# Shaping a minibinder against peptide deformylase

The target is peptide deformylase from Candidatus Nomurabacteria bacterium: MMKANTAIIQIDSKKTNPLRAIANDVKKSEFGTKELKSLVENMEMLLAKEEDGVALAAPQIAVSKRIFVISPKAYEEDAKWKPLVFINPTIKKVSRKVQEMQEGCLSVRWIYGTTERHISATIEAYDVMGNKFTFGASGLIAHIFQHETDHLDGVLFIDHGYNLEEYKSEEEYKNRKQ

The starting binder has 73 residues: SDDDELKVEMRRIFGEPTIVIEVGDLTLINSLDFLMKDGKFDEENIEFLREILAEYGVELTVDGDELIFRKIQ

The two are predicted to dock like this:
């Protein structure tokens, strides 16, 4: 039975957590089950509570499974084909060119920094029913693919980000001078 | 099969002009900012797109300032 009230884990927590572990594949027999659907719904609910959150990986809620979700707010409101749930994701191809973006992480509050990631990425994944899909994107969505797939391998943006700055809150970060 | 139908359209996604391509189980959304540099198509990024599309039987041709997509089968 999954814990319905699991909080998003911080990397500086004194408790043992799976943020640095390699997450396990979701098995074929788990697709379509109430347990998997409930897990994904809980991830979506926890992400929705975070005003600044655009994506969340299962290790961030103490579940060592290869699952991440993207908030609907990462897409335009009227987009109808916006995959939100990525199970057993694999990045198939990335562009050679990279770009810099500011990053933060719901498990590394309130540190922000710059990373260099591929501008475009194509990902293959499964939905909760086990249907395979392939989705390619550039910009923010491609950045999310790379950031969240890293989480499943125990990699955080602070491992390779630069110009890292710590703030007291999201509000302080938003009010910073660029 | 009917599932292999190629659909290509231009949309504005997050305020960015974006080419949306659908064929089979593939959806590609690539902004013009990714595909172009200094008003011309970026050869590396176009080739990246061409390689992906070729796996799905779609030929991508650059004709001046236009992109032409053709389902080979």

The site spans target strand residues K132 to S138, the neighbouring K93 to K97 and I119 to T122, and a patch including A74, W81 and I141. All structures and outcomes here are computed, not measured.

Every mutation is in the binder. Each candidate is built from and compared with the reference, the best design so far, initially the starting binder.

## N to H at position 45, I to W at position 52

Q: On the binder's helix, N45 grazes target K97 and I52 rests against target K93. How do rings fare here?

A: Predicted binding is weaker, and the reference stays. The candidate cannot be placed reliably, so crowding by either ring is only a guess.

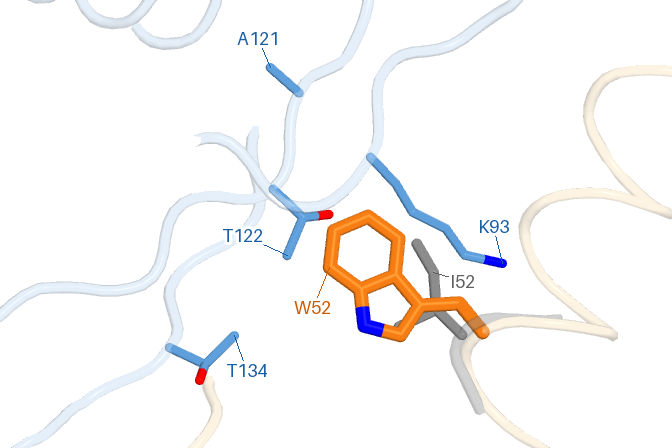
I to W at position 52, overlaid on the earlier pose near target K93 and T122, with the old side chain gray, the new orange and target residues blue. The close-ups each come from a single predicted structure, whose polar contacts are dashed; the discussion ignores those that don't recur across predictions.

## F to L at positions 34 and 48

Q: Loop residue F34 touches target I119, S120 and S138, while helix residue F48 covers target K93 to S95 and S120. What does leucine do?

A: The pair is expected to hurt and is dropped. No dependable pose emerges. Leucine may cover too little surface, though neither mutation is isolated.

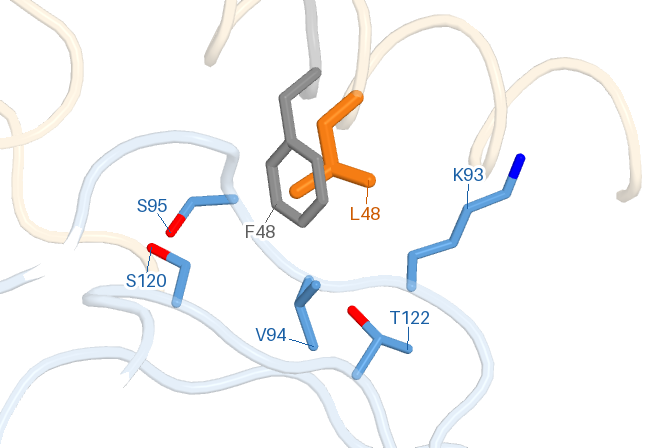
F to L at position 48, with target K93, V94, S95 and S120.

## N to D at position 45, I to L at position 52

Q: N45 and I52 still lie by target K97 and K93. What follows from an acid and an isomer?

A: Predicted affinity falls, so the reference stands. An acid near lysine looks attractive, but the pose is too uncertain to explain the result.

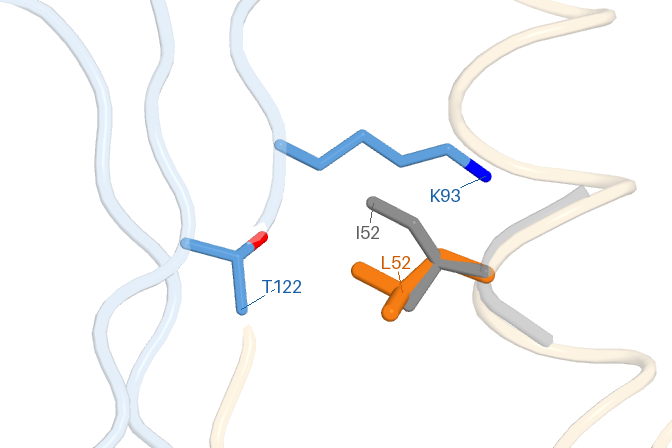
I to L at position 52, with target K93 and T122.

## N to I at position 45, L to F at position 49

Q: N45 only brushes target K97, and its helix neighbour L49 has no lasting contact. What about greasier side chains?

A: Predicted binding is stronger, and this becomes the reference. I45 meets target I119, F49 meets target S120, and binder F48 adds target A121. Together the mutations probably broaden the helix's nonpolar face.

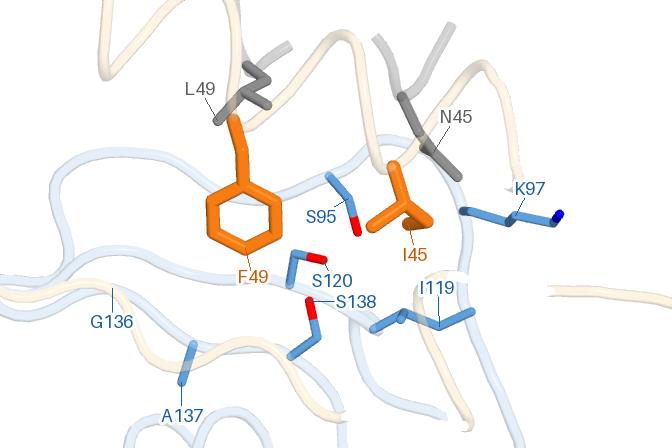
N to I at position 45 and L to F at position 49, with target I119 and S120.

## E to Y at position 22, D to N at position 25

Q: Strand residue E22 skims target W81. Loop residue D25 touches target F133 and pairs with target T134's backbone. What if both charges go?

A: The candidate is predicted to bind more tightly and takes over as the reference. Y22 still only skims target W81, and binder I52 leaves target K93. N25 keeps the old contacts and adds a hydrogen bond to target K132's backbone. Its amide, a donor unlike aspartate, may explain part of the gain.

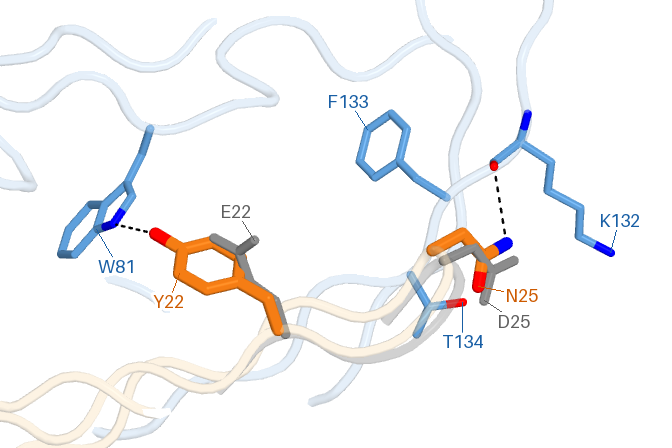
E to Y at position 22 and D to N at position 25, with target W81 and K132 to T134.

## I to Y at position 13, F to E at position 48

Q: Strand residue I13 touches target Y75 and W81. F48 spans target K93 to S95 and S120 to T122. How do more polar replacements fare?

A: Predicted affinity falls sharply, and both are discarded. The pose is unresolved. Glutamate probably cannot replace the ring's broad packing, though Y13 may share the blame.

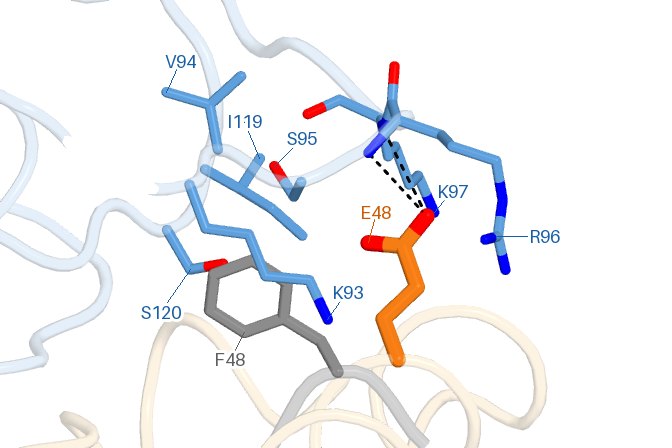
F to E at position 48, with target K93 to K97 and S120.

## F to D at position 34

Q: F34 now touches target Q99, M101, I119, S138 and G139. What does a small acid do here?

A: This mutation is expected to help and joins the reference. D34 touches only target S138, while binder N30 gains a hydrogen bond to that residue's backbone. Removing the ring may let the neighbouring strand settle closer.

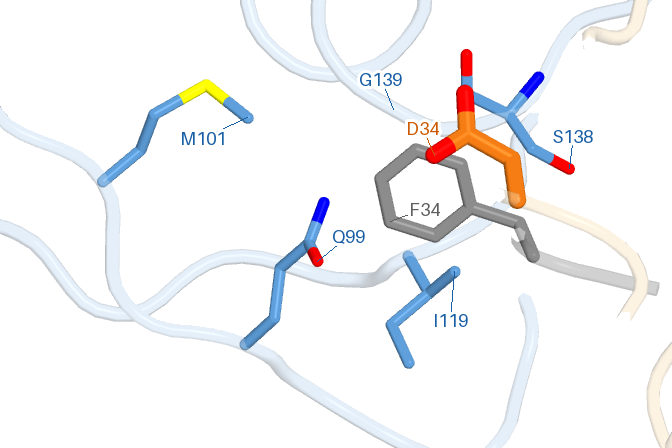
F to D at position 34, with target M101, I119 and S138.

## K to E at position 7, L to V at position 28

Q: Both sit on strands, K7 without a stable contact and L28 against target G136. What do charge reversal and trimming bring?

A: Predicted binding is about the same, so neither is kept here. E7 forms a salt bridge with target K80, and V28 just grazes target G136. Binder residues 12 to 14 gain contacts with target A74 and E76, while binder I52 loses target T122. These shifts may offset each other.

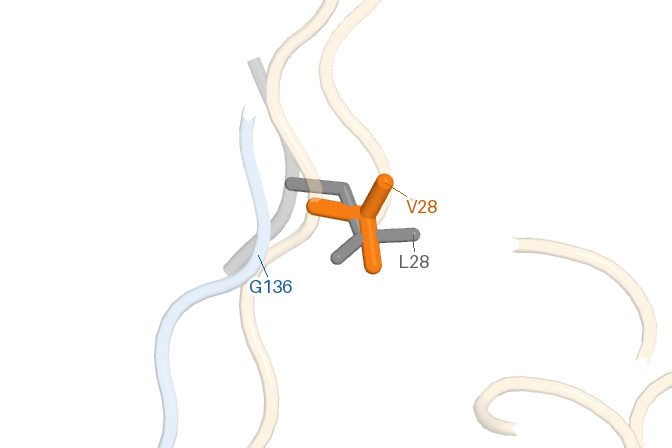
L to V at position 28, with target G136.

## R to A at position 11, V to A at position 20

Q: Strand residues R11 and V20 both lean on target W81, and R11 forms a salt bridge with target E76. What does alanine do?

A: The candidate is far less likely to bind, by the model, and is set aside. No trustworthy pose remains. Shortening both side chains plausibly uncovers the tryptophan.

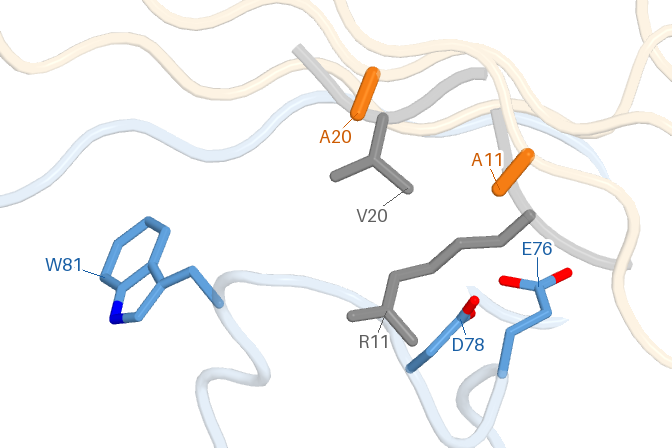
R to A at position 11 and V to A at position 20, with target E76 and W81.

## R to M at position 11, L to V at position 28

Q: R11 engages target E76 and W81, and L28 touches target G136. What happens with methionine and valine?

A: Predicted affinity holds level, leaving the reference in place. M11 loses the salt bridge but still touches target W81, suggesting that packing matters more than charge here. V28 makes slight contact. Binder F14 gains target I70, A74 and I144, while binder I29 loses target I141.

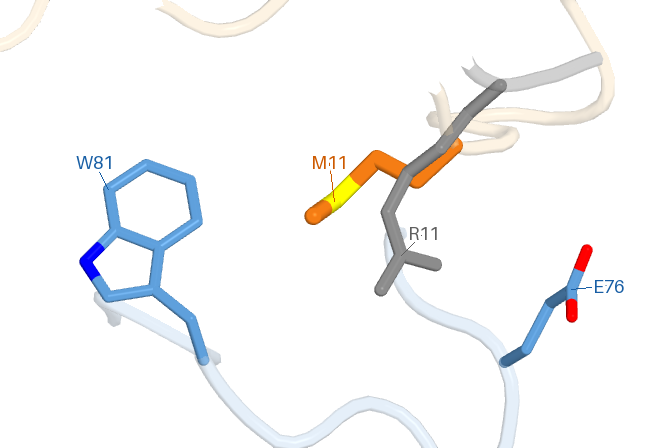
R to M at position 11, with target E76 and W81.

## L to H at position 28, E to T at position 44

Q: L28 lies against target G136, and helix residue E44 against target K97. How do histidine and threonine compare?

A: Predicted binding is much weaker, and neither is kept. Both retain those contacts, but binder N25 and N30 lose their hydrogen bonds to the backbones of target K132 and S138, and binder F49 leaves target S120. The binder may sit differently, for reasons the local contacts do not reveal.

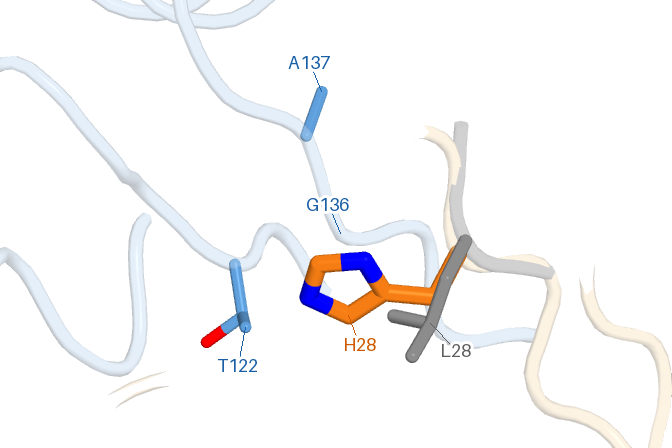
L to H at position 28, with target T122, G136 and A137.

## T to R at position 18, L to V at position 28

Q: Strand residue T18 makes no consistent contact, and L28 touches target G136. What if one grows and the other shrinks?

A: Predicted affinity rises, making this the reference. R18 reaches target I141, perhaps through its nonpolar stem, and V28 grazes target G136. Binder F14 gains target I70, I144 and a backbone hydrogen bond with target A74. Earlier V28 candidates made that bond without a predicted gain, which points toward R18, although it is never tested alone.

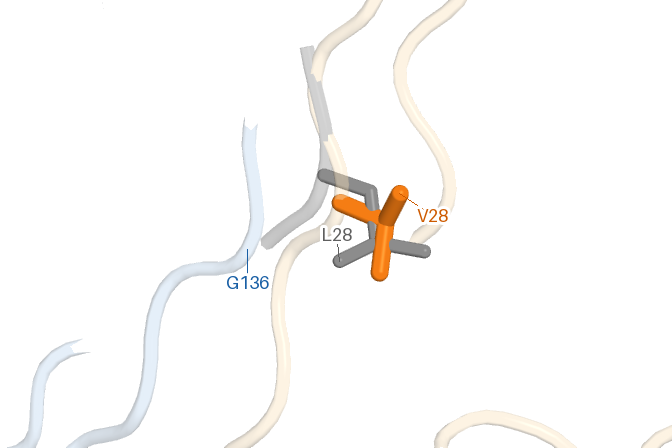
L to V at position 28, with target G136.

## F to V at position 14

Q: Loop residue F14 sits among target V54, I70, A74, L140, I141 and I144, pairing with A74's backbone. What does valine do?

A: The candidate is predicted to bind more weakly, so F14 stays. V14 merely brushes target E76. Binder R12 loses its salt bridge to that residue, and binder R18 leaves target I141. Valine is probably too small to anchor the loop in this pocket.

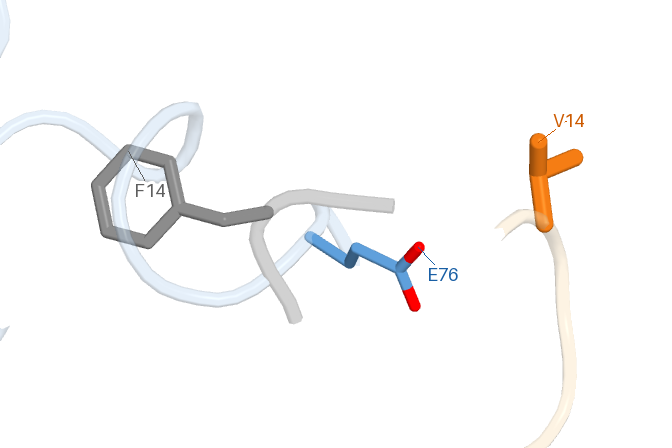
F to V at position 14 near target E76, with the old binder overlaid on the new pose.

## V to R at position 20, I to K at position 29

Q: V20 touches target W81. Strand residue I29 touches target W81, F135 and I141 and pairs with G136's backbone. How do positive charges fare?

A: Predicted affinity drops steeply, and the reference is unchanged. K29 keeps the backbone bond and touches target Y75 and F135, but binder residues 11, 20 and 29 all lose target W81. The salt bridge to target E76 passes from binder R12 to R18. Charged tips probably suit this nonpolar patch poorly.

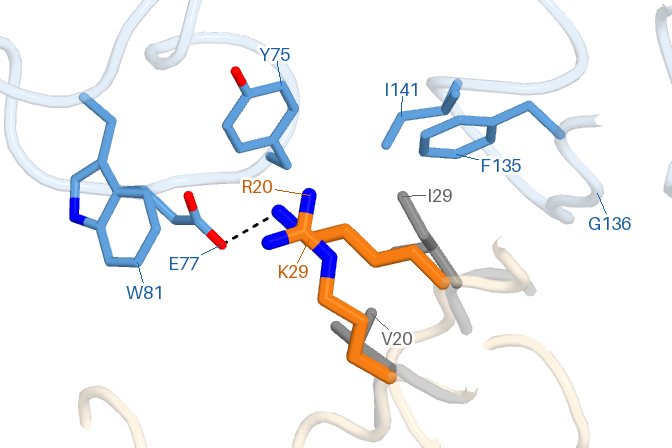
V to R at position 20 and I to K at position 29, with target Y75, W81 and F135.

## F to Y at position 14, E to L at position 44

Q: F14 fills its pocket, and E44 hydrogen-bonds to the backbone of target R96 and K97. What do tyrosine and leucine bring?

A: The pair is expected to hurt badly and is not adopted. Neither new residue holds a contact, and binder R12 and I13 lose target E76 and Y75. The pocket may not tolerate a hydroxyl, and leucine's side chain cannot form hydrogen bonds.

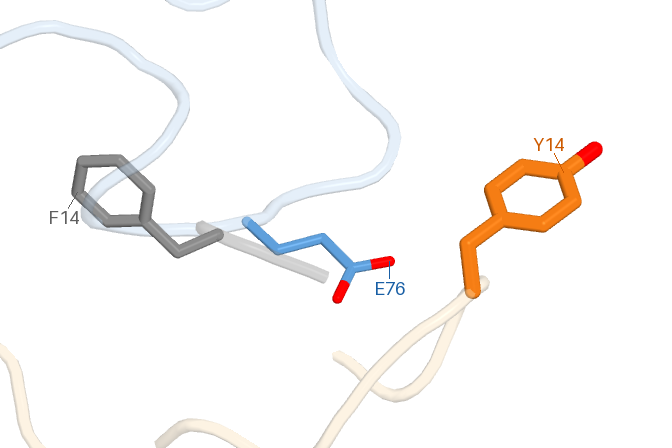
F to Y at position 14 near target E76, with the old binder overlaid on the new pose.

## F to I at position 14, I to L at position 29

Q: F14 occupies the pocket, and I29 touches target W81, F135 and I141. What if both change but stay nonpolar?

A: Predicted binding is weaker, so the reference remains. I14 finds no lasting contact, and L29 trades target I141 for Y75. Binder R12 and I13 again lose their partners, although binder R18 bonds to target Y75's backbone. The pocket seems to need phenylalanine's shape, but L29 may also contribute.

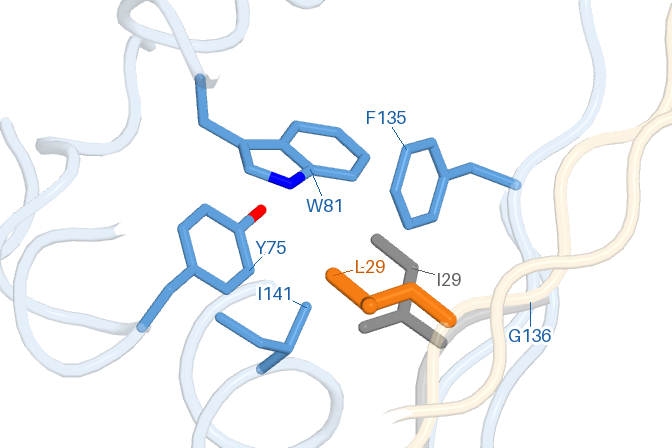
I to L at position 29, with target Y75, W81, F135 and I141.

## G to N at position 15

Q: Loop residue G15 lightly touches target A74. What does adding a side chain do?

A: Predicted binding is essentially unchanged, and G15 stays. N15 makes the same faint contact, so it probably adds little to the interface.

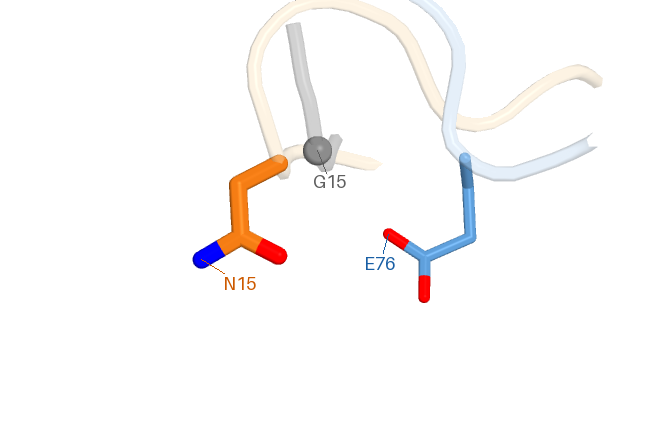
G to N at position 15, with target E76.

## The final design

The best design carries R18, Y22, N25, V28, D34, I45 and F49. It is predicted to bind far more tightly than the starting binder, with a confidently modelled interface.

Its sequence is: SDDDELKVEMRRIFGEPRIVIYVGNLTVINSLDDLMKDGKFDEEIIEFFREILAEYGVELTVDGDELIFRKIQ

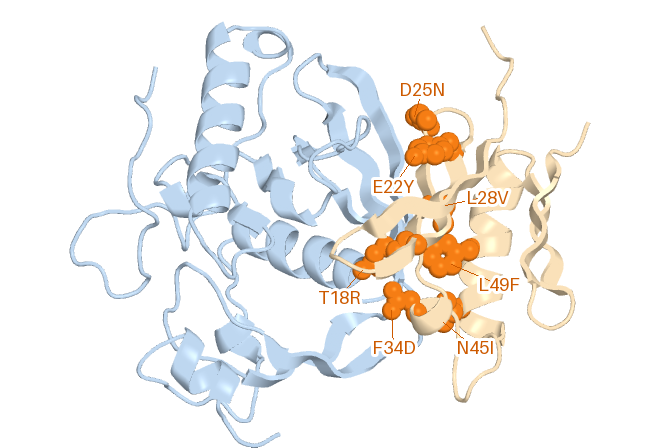
The final complex, with the target pale blue, the binder pale orange and mutated side chains as orange spheres.

## What this target wants

The predictions favor a binder strand, positions 25 to 30, hydrogen-bonded along target K132 to S138, with nonpolar packing on either side. On one side, binder F14 fills the pocket around target I70 and I144, R18 reaches target I141, and V20 and I29 cover target W81 alongside a long side chain at position 11. On the other, binder I45, F48 and F49 cover target I119 to T122. Binder acids D42, E44 and E51 meet target K93 to K97, and binder R12 pairs with target E76.

The predictions also favor aspartate over phenylalanine at binder position 34. They argue against replacing F14 and, from paired mutations only, against shrinking or charging F48, V20 or I29, or combining H28 with T44.